# Shaping an antibody Fv against USP19

The target, from human ubiquitin carboxyl-terminal hydrolase 19 (USP19): LAFVKNDSYEKGPDSVVVHVYVKEICRDTSRVLFREQDFTLIFQTRDGNFLRLHPGCGPHTTFRWQVKLRNLIEPEQCTFCFTASRIDICLRKRQSQRWGGLE

The starting antibody Fv: VH: QVQLVQSGAEVKKPGSSVKVSCKASGLYFENYAISWVRQAPGQGLEWMGRIIPIWGTANYAQKFQGRVTITADKSTSTAYMELSSLRSEDTAVYYCAKTHEGDSSEYYFDYWGQGTTVTVSS VL: QSVLTQPPSASGTPGQRVTISCSGSSSNIGSNYVNWYQQLPGTAPKLLIYSNNERPRGVPDRFSGSKSGTSASLAISGLQSEDEADYYCAAWDDSLSGYVFGGGIKLTVL

Structure prediction before any mutation:
Amino acid sequence: LAFVKNDSYEKGPDSVVVHVYVKEICRDTSRVLFREQDFTLIFQTRDGNFLRLHPGCGPHTTFRWQVKLRNLIEPEQCTFCFTASRIDICLRKRQSQRWGGLE
Amino acid sequence: QVQLVQSGAEVKKPGSSVKVSCKASGLYFENYAISWVRQAPGQGLEWMGRIIPIWGTANYAQKFQGRVTITADKSTSTAYMELSSLRSEDTAVYYCAKTHEGDSSEYYFDYWGQGTTVTVSS
Amino acid sequence: QSVLTQPPSASGTPGQRVTISCSGSSSNIGSNYVNWYQQLPGTAPKLLIYSNNERPRGVPDRFSGSKSGTSASLAISGLQSEDEADYYCAAWDDSLSGYVFGGGIKLTVL
């Protein structure tokens, strides 16, 4: 399991946005798996700053970050996107209500 | 709501190829794997392979290696299965299925297409 | 000659409980989760149970799954006429590097 710099916020009544600050994600070995009340980010990266924080790891290391969510989501309506500077994850809430936190 | 809609029935001669399409809606296509499963008349289900569209990579069952090609077009949310060198025993209904592929032990098909009948006859 | 072995048929009467079995090996059921699919006549298969004993949204709680060693069972309580269908167990097989199905079992409701 990896420690990743992250933040999150609620976007309207239906969504939670999560930002994960890791650069240079390898698109062909990285993905997000969504379940009813968690997600798992699976990734490889060439981000030198990230790799320096994980001794013994390199570009071929597979990192995992799993988050147990405060409330239920709709997995099929969730998205992720790898950008130049970070990973964006959008969670679709199952019930339109305020969570007050991610976990 | 999640929907997988397949192309129509095909009648083919032995030795030819068939390409079946599977258009997905109601989901973010590149998040999920798409498998192909066939069922010969009066027979059980047989997994052929799957593709992970965001990776662009496919894995195939050993039986179909060299004859099957599975591809995906992310821009149209469509997966394709092409089976070559057709024989009469390839007569079957071909299904696409949304595949939850997690850790190696998590593997199941939670939404299925309506099926495409392929008949191989001379 | 299915990798997973199921009896070819089973029967029960409305209101009864039936148990459908599935036998595999250490390379499939012994190491990996078991899933169950229902196929009504003339239709595509439908996921009924995943990860040994989990029900998808919309599947009644009268359907339940279990696994012991290299064998799995699907139980249907309160049997109804609409439960008449073919039932397939399935799992990933590590030795074949592929997904395998049982031969299917035809359930008749008398």
């Amino acid at each position: 399991l990896a420690f990743v710099k992250n933040d999150s916020y609620e976007k309207g009544p239906d969504s939670v946005v999560v930002h994960v600050y890791v650069k240079e994600i390898c698109r062909d070995t990285s993905r997000v798996l969504f379940r009813e009340q968690d997600f798992t980010l699976i990734f490889q990266t060439r981000d030198g700053n990230f790799l320096r924080l994980h001794p013994g790891c390199g570009p071929h290391t597979t990192f995992r970050w799993q988050v147990k969510l405060r409330n239920l989501i709709e997995p099929e309506q969730c998205t992720f996107c790898f950008t130049a500077s970070r990973i964006d994850i959008c969670l679709r809430k199952r019930q339109s209500q305020r969570w007050g936190g991610l976990e | 709501q999640v929907q997988l809609v397949q192309s129509g029935a095909e009648v083919k001669k032995p030795g030819s190829s068939v390409k079946v399409s599977c258009k997905a809606s109601g989901l973010y296509f590149e998040n999920y794997a798409i498998s192909w499963v066939r069922q010969a008349p009066g027979q059980g289900l047989e997994w052929m392979g799957r593709i992970i569209p965001i990776w662009g990579t496919a894995n195939y069952a050993q039986k179909f290696q060299g004859r099957v090609t599975i591809t995906a077009d992310k821009s149209t949310s469509t997966a394709y299965m092409e089976l070559s060198s057709l024989r009469s025993e390839d007569t079957a209904v071909y299904y696409c299925a949304k595949t939850h592929e997690g850790d190696s032990s998590e593997y199941y098909f939670d939404y299925w297409g309506q099926g495409t009948t392929v008949t191989v006859s001379s | 000659q299915s990798v997973l072995t199921q009896p070819p048929s089973a029967s029960g009467t409305p209101g009864q409980r039936v148990t459908i079995s599935c036998s595999g090996s250490s390379s499939n059921i012994g190491s990996n989760y078991v899933n169950w699919y229902q196929q009504l006549p003339g239709t595509a298969p439908k996921l009924l149970i995943y990860s040994n004993n989990e029900r998808p949204r919309g599947v009644p709680d009268r359907f339940s799954g279990s696994k012991s060693g290299t064998s799995a069972s699907l139980a249907i309580s309160g049997l109804q006429s609409e439960d008449e269908a073919d039932y397939y167990c399935a799992a990933w097989d590590d030795s074949l590097s592929g997904y395998v199905f049982g031969g299917g079992i035809k359930l008749t409701v008398l």

The site spans target strands carrying R31 to R35, T40, R64 and F80, neighboring loops including R27 to S30, and a helical turn around E76. Binder residues are marked HC (heavy chain) or LC (light chain), and unmarked residues are the target's. Numbering is sequential along each chain. All structures and effects on binding come from a computational model, not from experiments.

## The heavy-chain loops

What does HC W55Y, a smaller aromatic in CDR-H2, do to the starting design?

Prediction: It is less likely to bind, by the model. Neither version is placed reliably on the target, so contacts cannot say why. The start remains the parent, the best design so far and the basis for the next.

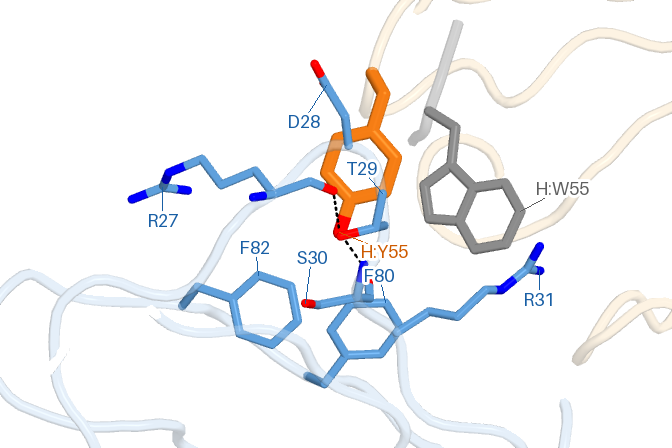
HC W55Y near target R27 to R31, F80 and F82, with the old side chain gray, the new one orange and target residues blue. In every panel, a dashed line is a polar contact in that particular model; a bond that most other predictions lack is treated as absent in the text.

What about HC Y32N + HC H100W, which removes a ring from CDR-H1 and enlarges one in CDR-H3?

Prediction: Expected binding is about the same. The antibody still has no settled position, and neither substitution is kept.

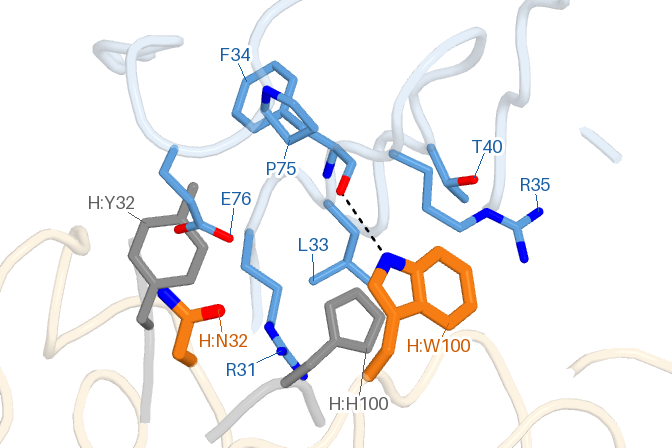
HC Y32N + HC H100W, with target R31, L33, F34, R35 and E76.

Do two hydrophobic replacements in those loops, HC N31V + HC H100F, change matters?

Prediction: This design is predicted to bind worse, and the parent stays. There is no dependable interface to inspect, and neither substitution can be blamed alone.

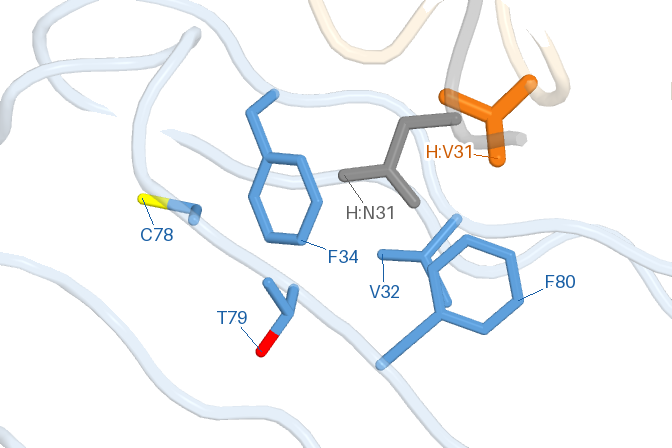
HC N31V beside target V32, F34 and C78 to F80.

How does HC K98R + HC H100Y, both in CDR-H3, fare?

Prediction: It is far more likely to bind, by the model, and becomes the parent. The antibody now takes a definite position. HC R98 forms a salt bridge with target E76, while HC Y100 lies against L33 and R35 and hydrogen-bonds to T40.

Arginine's broad charged tip pairs well with a carboxylate. Tyrosine combines a packing ring with a hydroxyl, which the histidine, tryptophan and phenylalanine seen at HC 100 all lack. Either feature could matter, but the substitutions arrive together and share the credit.

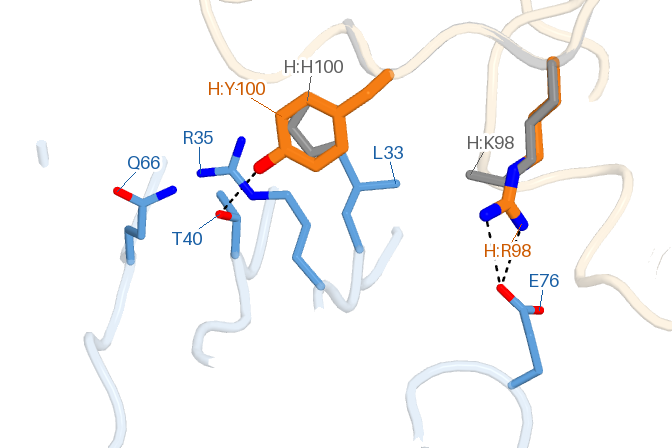
HC K98R + HC H100Y with target L33, R35, T40 and E76, the old binder overlaid on the new pose.

## Around the rim of the site

What follows from HC L27F + LC R57W, placing aromatics in CDR-H1 and CDR-L2?

Prediction: Modelled binding hardly moves, so the parent is retained. HC F27 rests against target E76, which the leucine only grazed, and HC Y28 gains packing nearby, while HC N31 and HC Y32 lose contacts. LC W57 stays against E36 and R94, giving up both the arginine's salt bridge to E74 and its like-charge encounter with R94. Gains and losses may cancel.

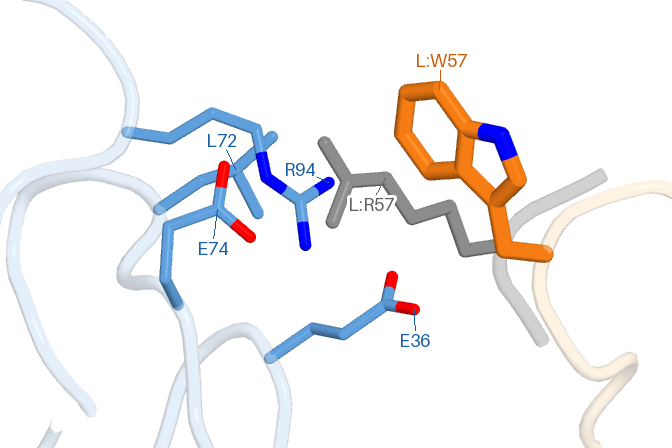
LC R57W among target E36, L72, E74 and R94.

And HC G26K + HC I54T, adding a charge to CDR-H1 and a small polar group to CDR-H2?

Prediction: The design is about as likely to bind as the parent, by the model, and is not kept. HC K26 finds no lasting partner where glycine brushed E76. HC T54 only skims the target loop, whereas isoleucine packed against D28 and R31. Some hydrogen bonds disappear elsewhere, perhaps offset by new contacts from HC Y28 and HC W55.

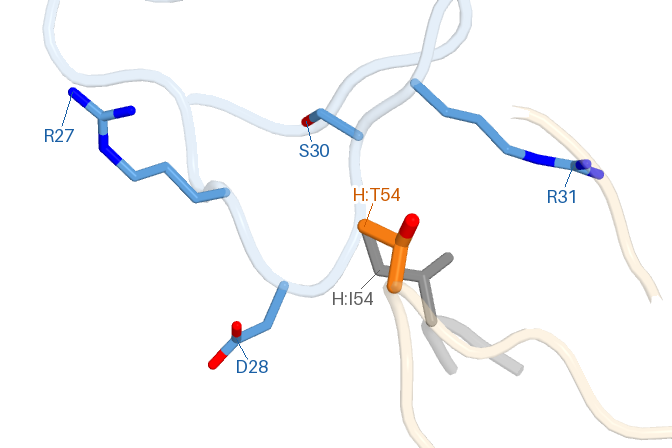
HC I54T next to target R27, D28, S30 and R31.

## Target R35 and E76

What happens with HC Y108W, which exchanges one CDR-H3 aromatic for another?

Prediction: Binding is predicted to be far worse, and tyrosine stays. HC Y108 hydrogen-bonds to target R35, but with tryptophan the whole complex becomes uncertain. The missing hydroxyl or the extra bulk may be responsible.

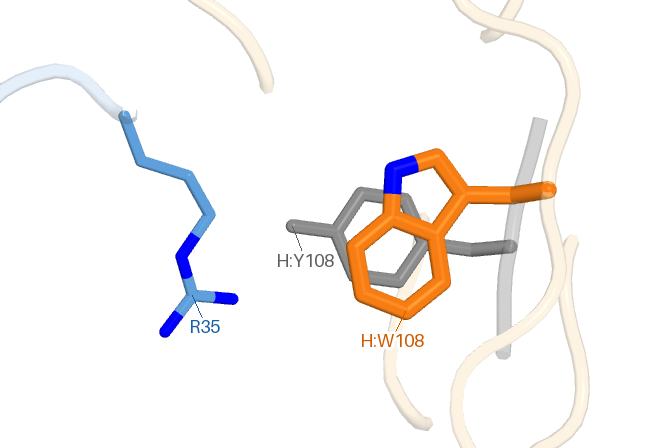
HC Y108W with target R35.

How does the interface respond to a charge reversal, HC R98D?

Prediction: The model makes this design far less likely to bind, so arginine is retained. The parent's salt bridge to target E76 gives way to no reliable arrangement at all. A short, negative aspartate is presumably a poor partner for that glutamate.

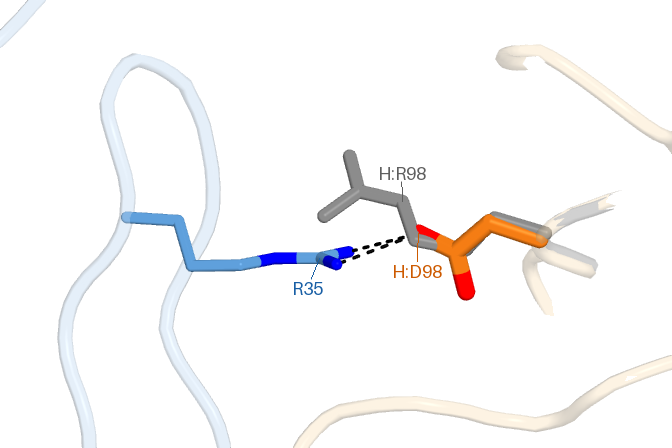
HC R98D with target R35, the old binder overlaid on the new pose.

Where does HC L27Y + LC S51D, a ring in CDR-H1 and an acid in CDR-L2, lead?

Prediction: The pair is predicted to bind better and is carried forward. LC D51 makes a salt bridge with target R35, which serine scarcely reached. HC Y27, like the leucine, only brushes E76, and HC Y100 loses its hydrogen bond to T40. The new charge pair is the likelier explanation, although no design isolates it.

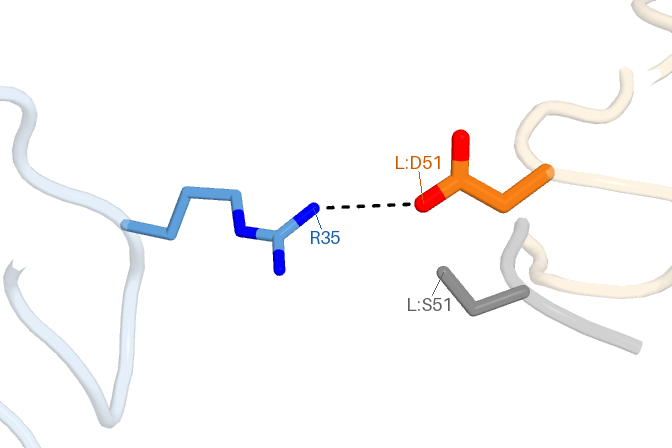
LC S51D beside target R35.

## The strands and the adjoining loop

What does a large side chain in CDR-H1, HC N31W, bring?

Prediction: Computed binding is essentially unchanged, and asparagine stays. It had only glancing contact with target R31 to F34 and F80. Tryptophan packs against T79 and F80 and makes a backbone hydrogen bond to R31. Elsewhere, HC D103 gains a salt bridge to R64, while HC I52 leaves R31. The contacts do not explain why nothing is gained overall.

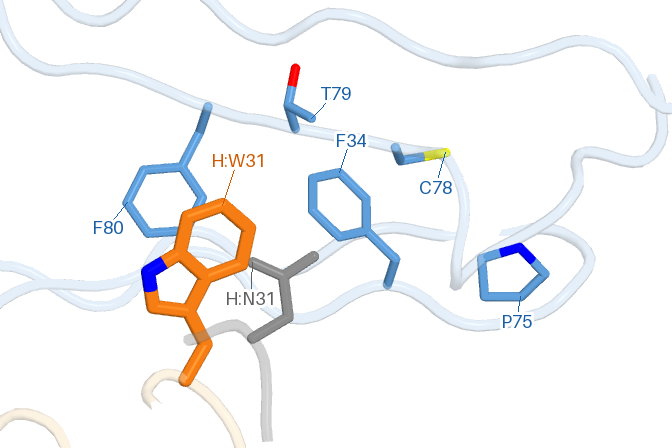
HC N31W near target F34, P75 and C78 to F80.

What if a CDR-H3 glycine acquires a long side chain, as in HC G102K?

Prediction: This design is far more likely to bind, by the model, and takes over as parent. Glycine made only faint contact with target L33 and I42. HC K102 packs against T40 and forms a backbone hydrogen bond to R64. No salt bridge appears, so lysine may help by filling space with its hydrocarbon stem and settling the loop.

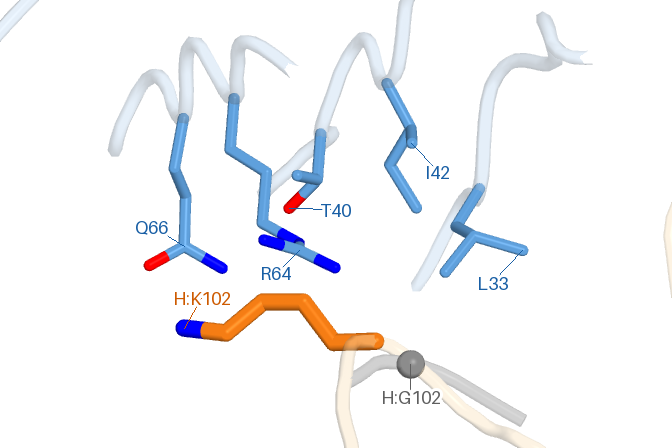
HC G102K among target L33, T40, I42, R64 and Q66.

How does HC Y108W behave in this new parent?

Prediction: Again it is predicted to bind far worse and is dropped. This time the complex can be read: tryptophan lies against target R35 but lacks tyrosine's hydrogen bond to it. Packing apparently cannot replace that polar contact.

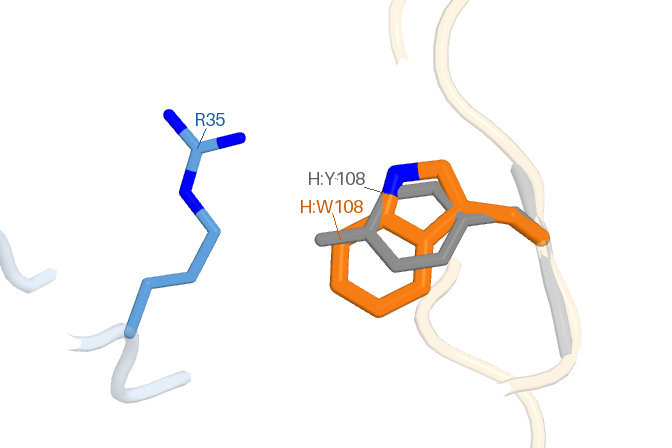
HC Y108W alongside target R35.

What comes of making CDR-H2 more polar with HC I54H + HC W55R?

Prediction: The model rates it less likely to bind, leaving the parent in place. HC H54 packs along D28, T29 and R31 and hydrogen-bonds to the D28 backbone, but loses isoleucine's contact with F80. HC R55 touches only T29, whereas tryptophan covered D28 through R31 and bonded to the S30 backbone. Losing that broad ring may be the cost, consistent with HC W55Y, though histidine could contribute.

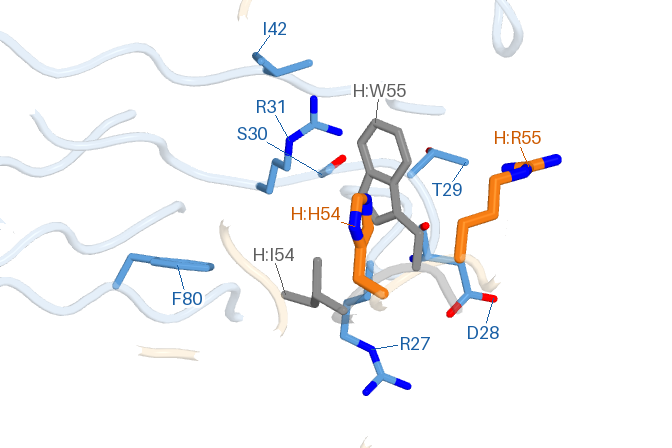
HC I54H + HC W55R with target R27 to R31, I42 and F80.

How does phenylalanine do in CDR-H1, as HC N31F?

Prediction: It is predicted to bind worse and is not adopted. It keeps asparagine's packing against target F34, adding F80 and a backbone hydrogen bond to R31. However, amid other shifts, HC I52 and HC I54 lose R31, and HC Y27 loses E76. The ring may displace its neighbors, though size alone is no explanation, since tryptophan was neutral in an earlier parent.

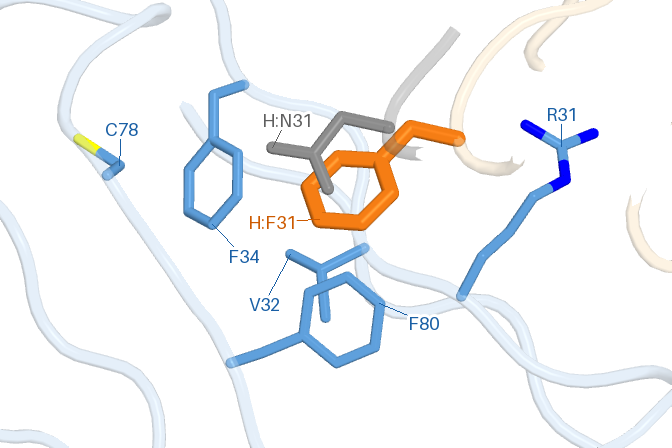
HC N31F near target R31, V32, F34, C78 and F80.

## The whole interface

The best design carries HC L27Y + HC K98R + HC H100Y + HC G102K + LC S51D and is predicted to bind far better than the start.

Its sequence: VH: QVQLVQSGAEVKKPGSSVKVSCKASGYYFENYAISWVRQAPGQGLEWMGRIIPIWGTANYAQKFQGRVTITADKSTSTAYMELSSLRSEDTAVYYCARTYEKDSSEYYFDYWGQGTTVTVSS VL: QSVLTQPPSASGTPGQRVTISCSGSSSNIGSNYVNWYQQLPGTAPKLLIYDNNERPRGVPDRFSGSKSGTSASLAISGLQSEDEADYYCAAWDDSLSGYVFGGGIKLTVL

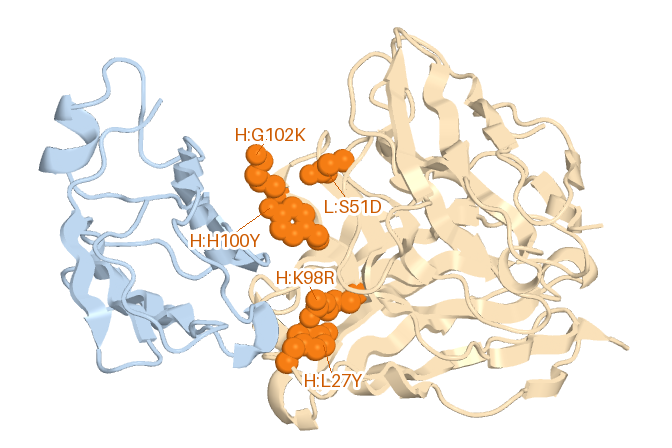
The final complex, with the target pale blue, the binder pale orange and side chains that differ from the start as orange spheres.

So what does this target want? The predictions favor an interface centered on CDR-H3: arginine at HC 98 facing target E76, tyrosine at HC 100 across L33 and R35, and lysine at HC 102 against T40. They also favor polar partners around R35, with a hydrogen bond from HC Y108 and salt bridges from HC E106 and LC D51. At the edges, HC W55 covers the D28 to R31 stretch, and HC Y27 and HC Y28 lie against E76.

The model argues against an acid at HC 98, tryptophan at HC 108 and giving up the tryptophan at HC 55. Aromatics at HC 31 add local contacts without improving predicted binding, so judge each new contact alongside what the rest of the interface loses.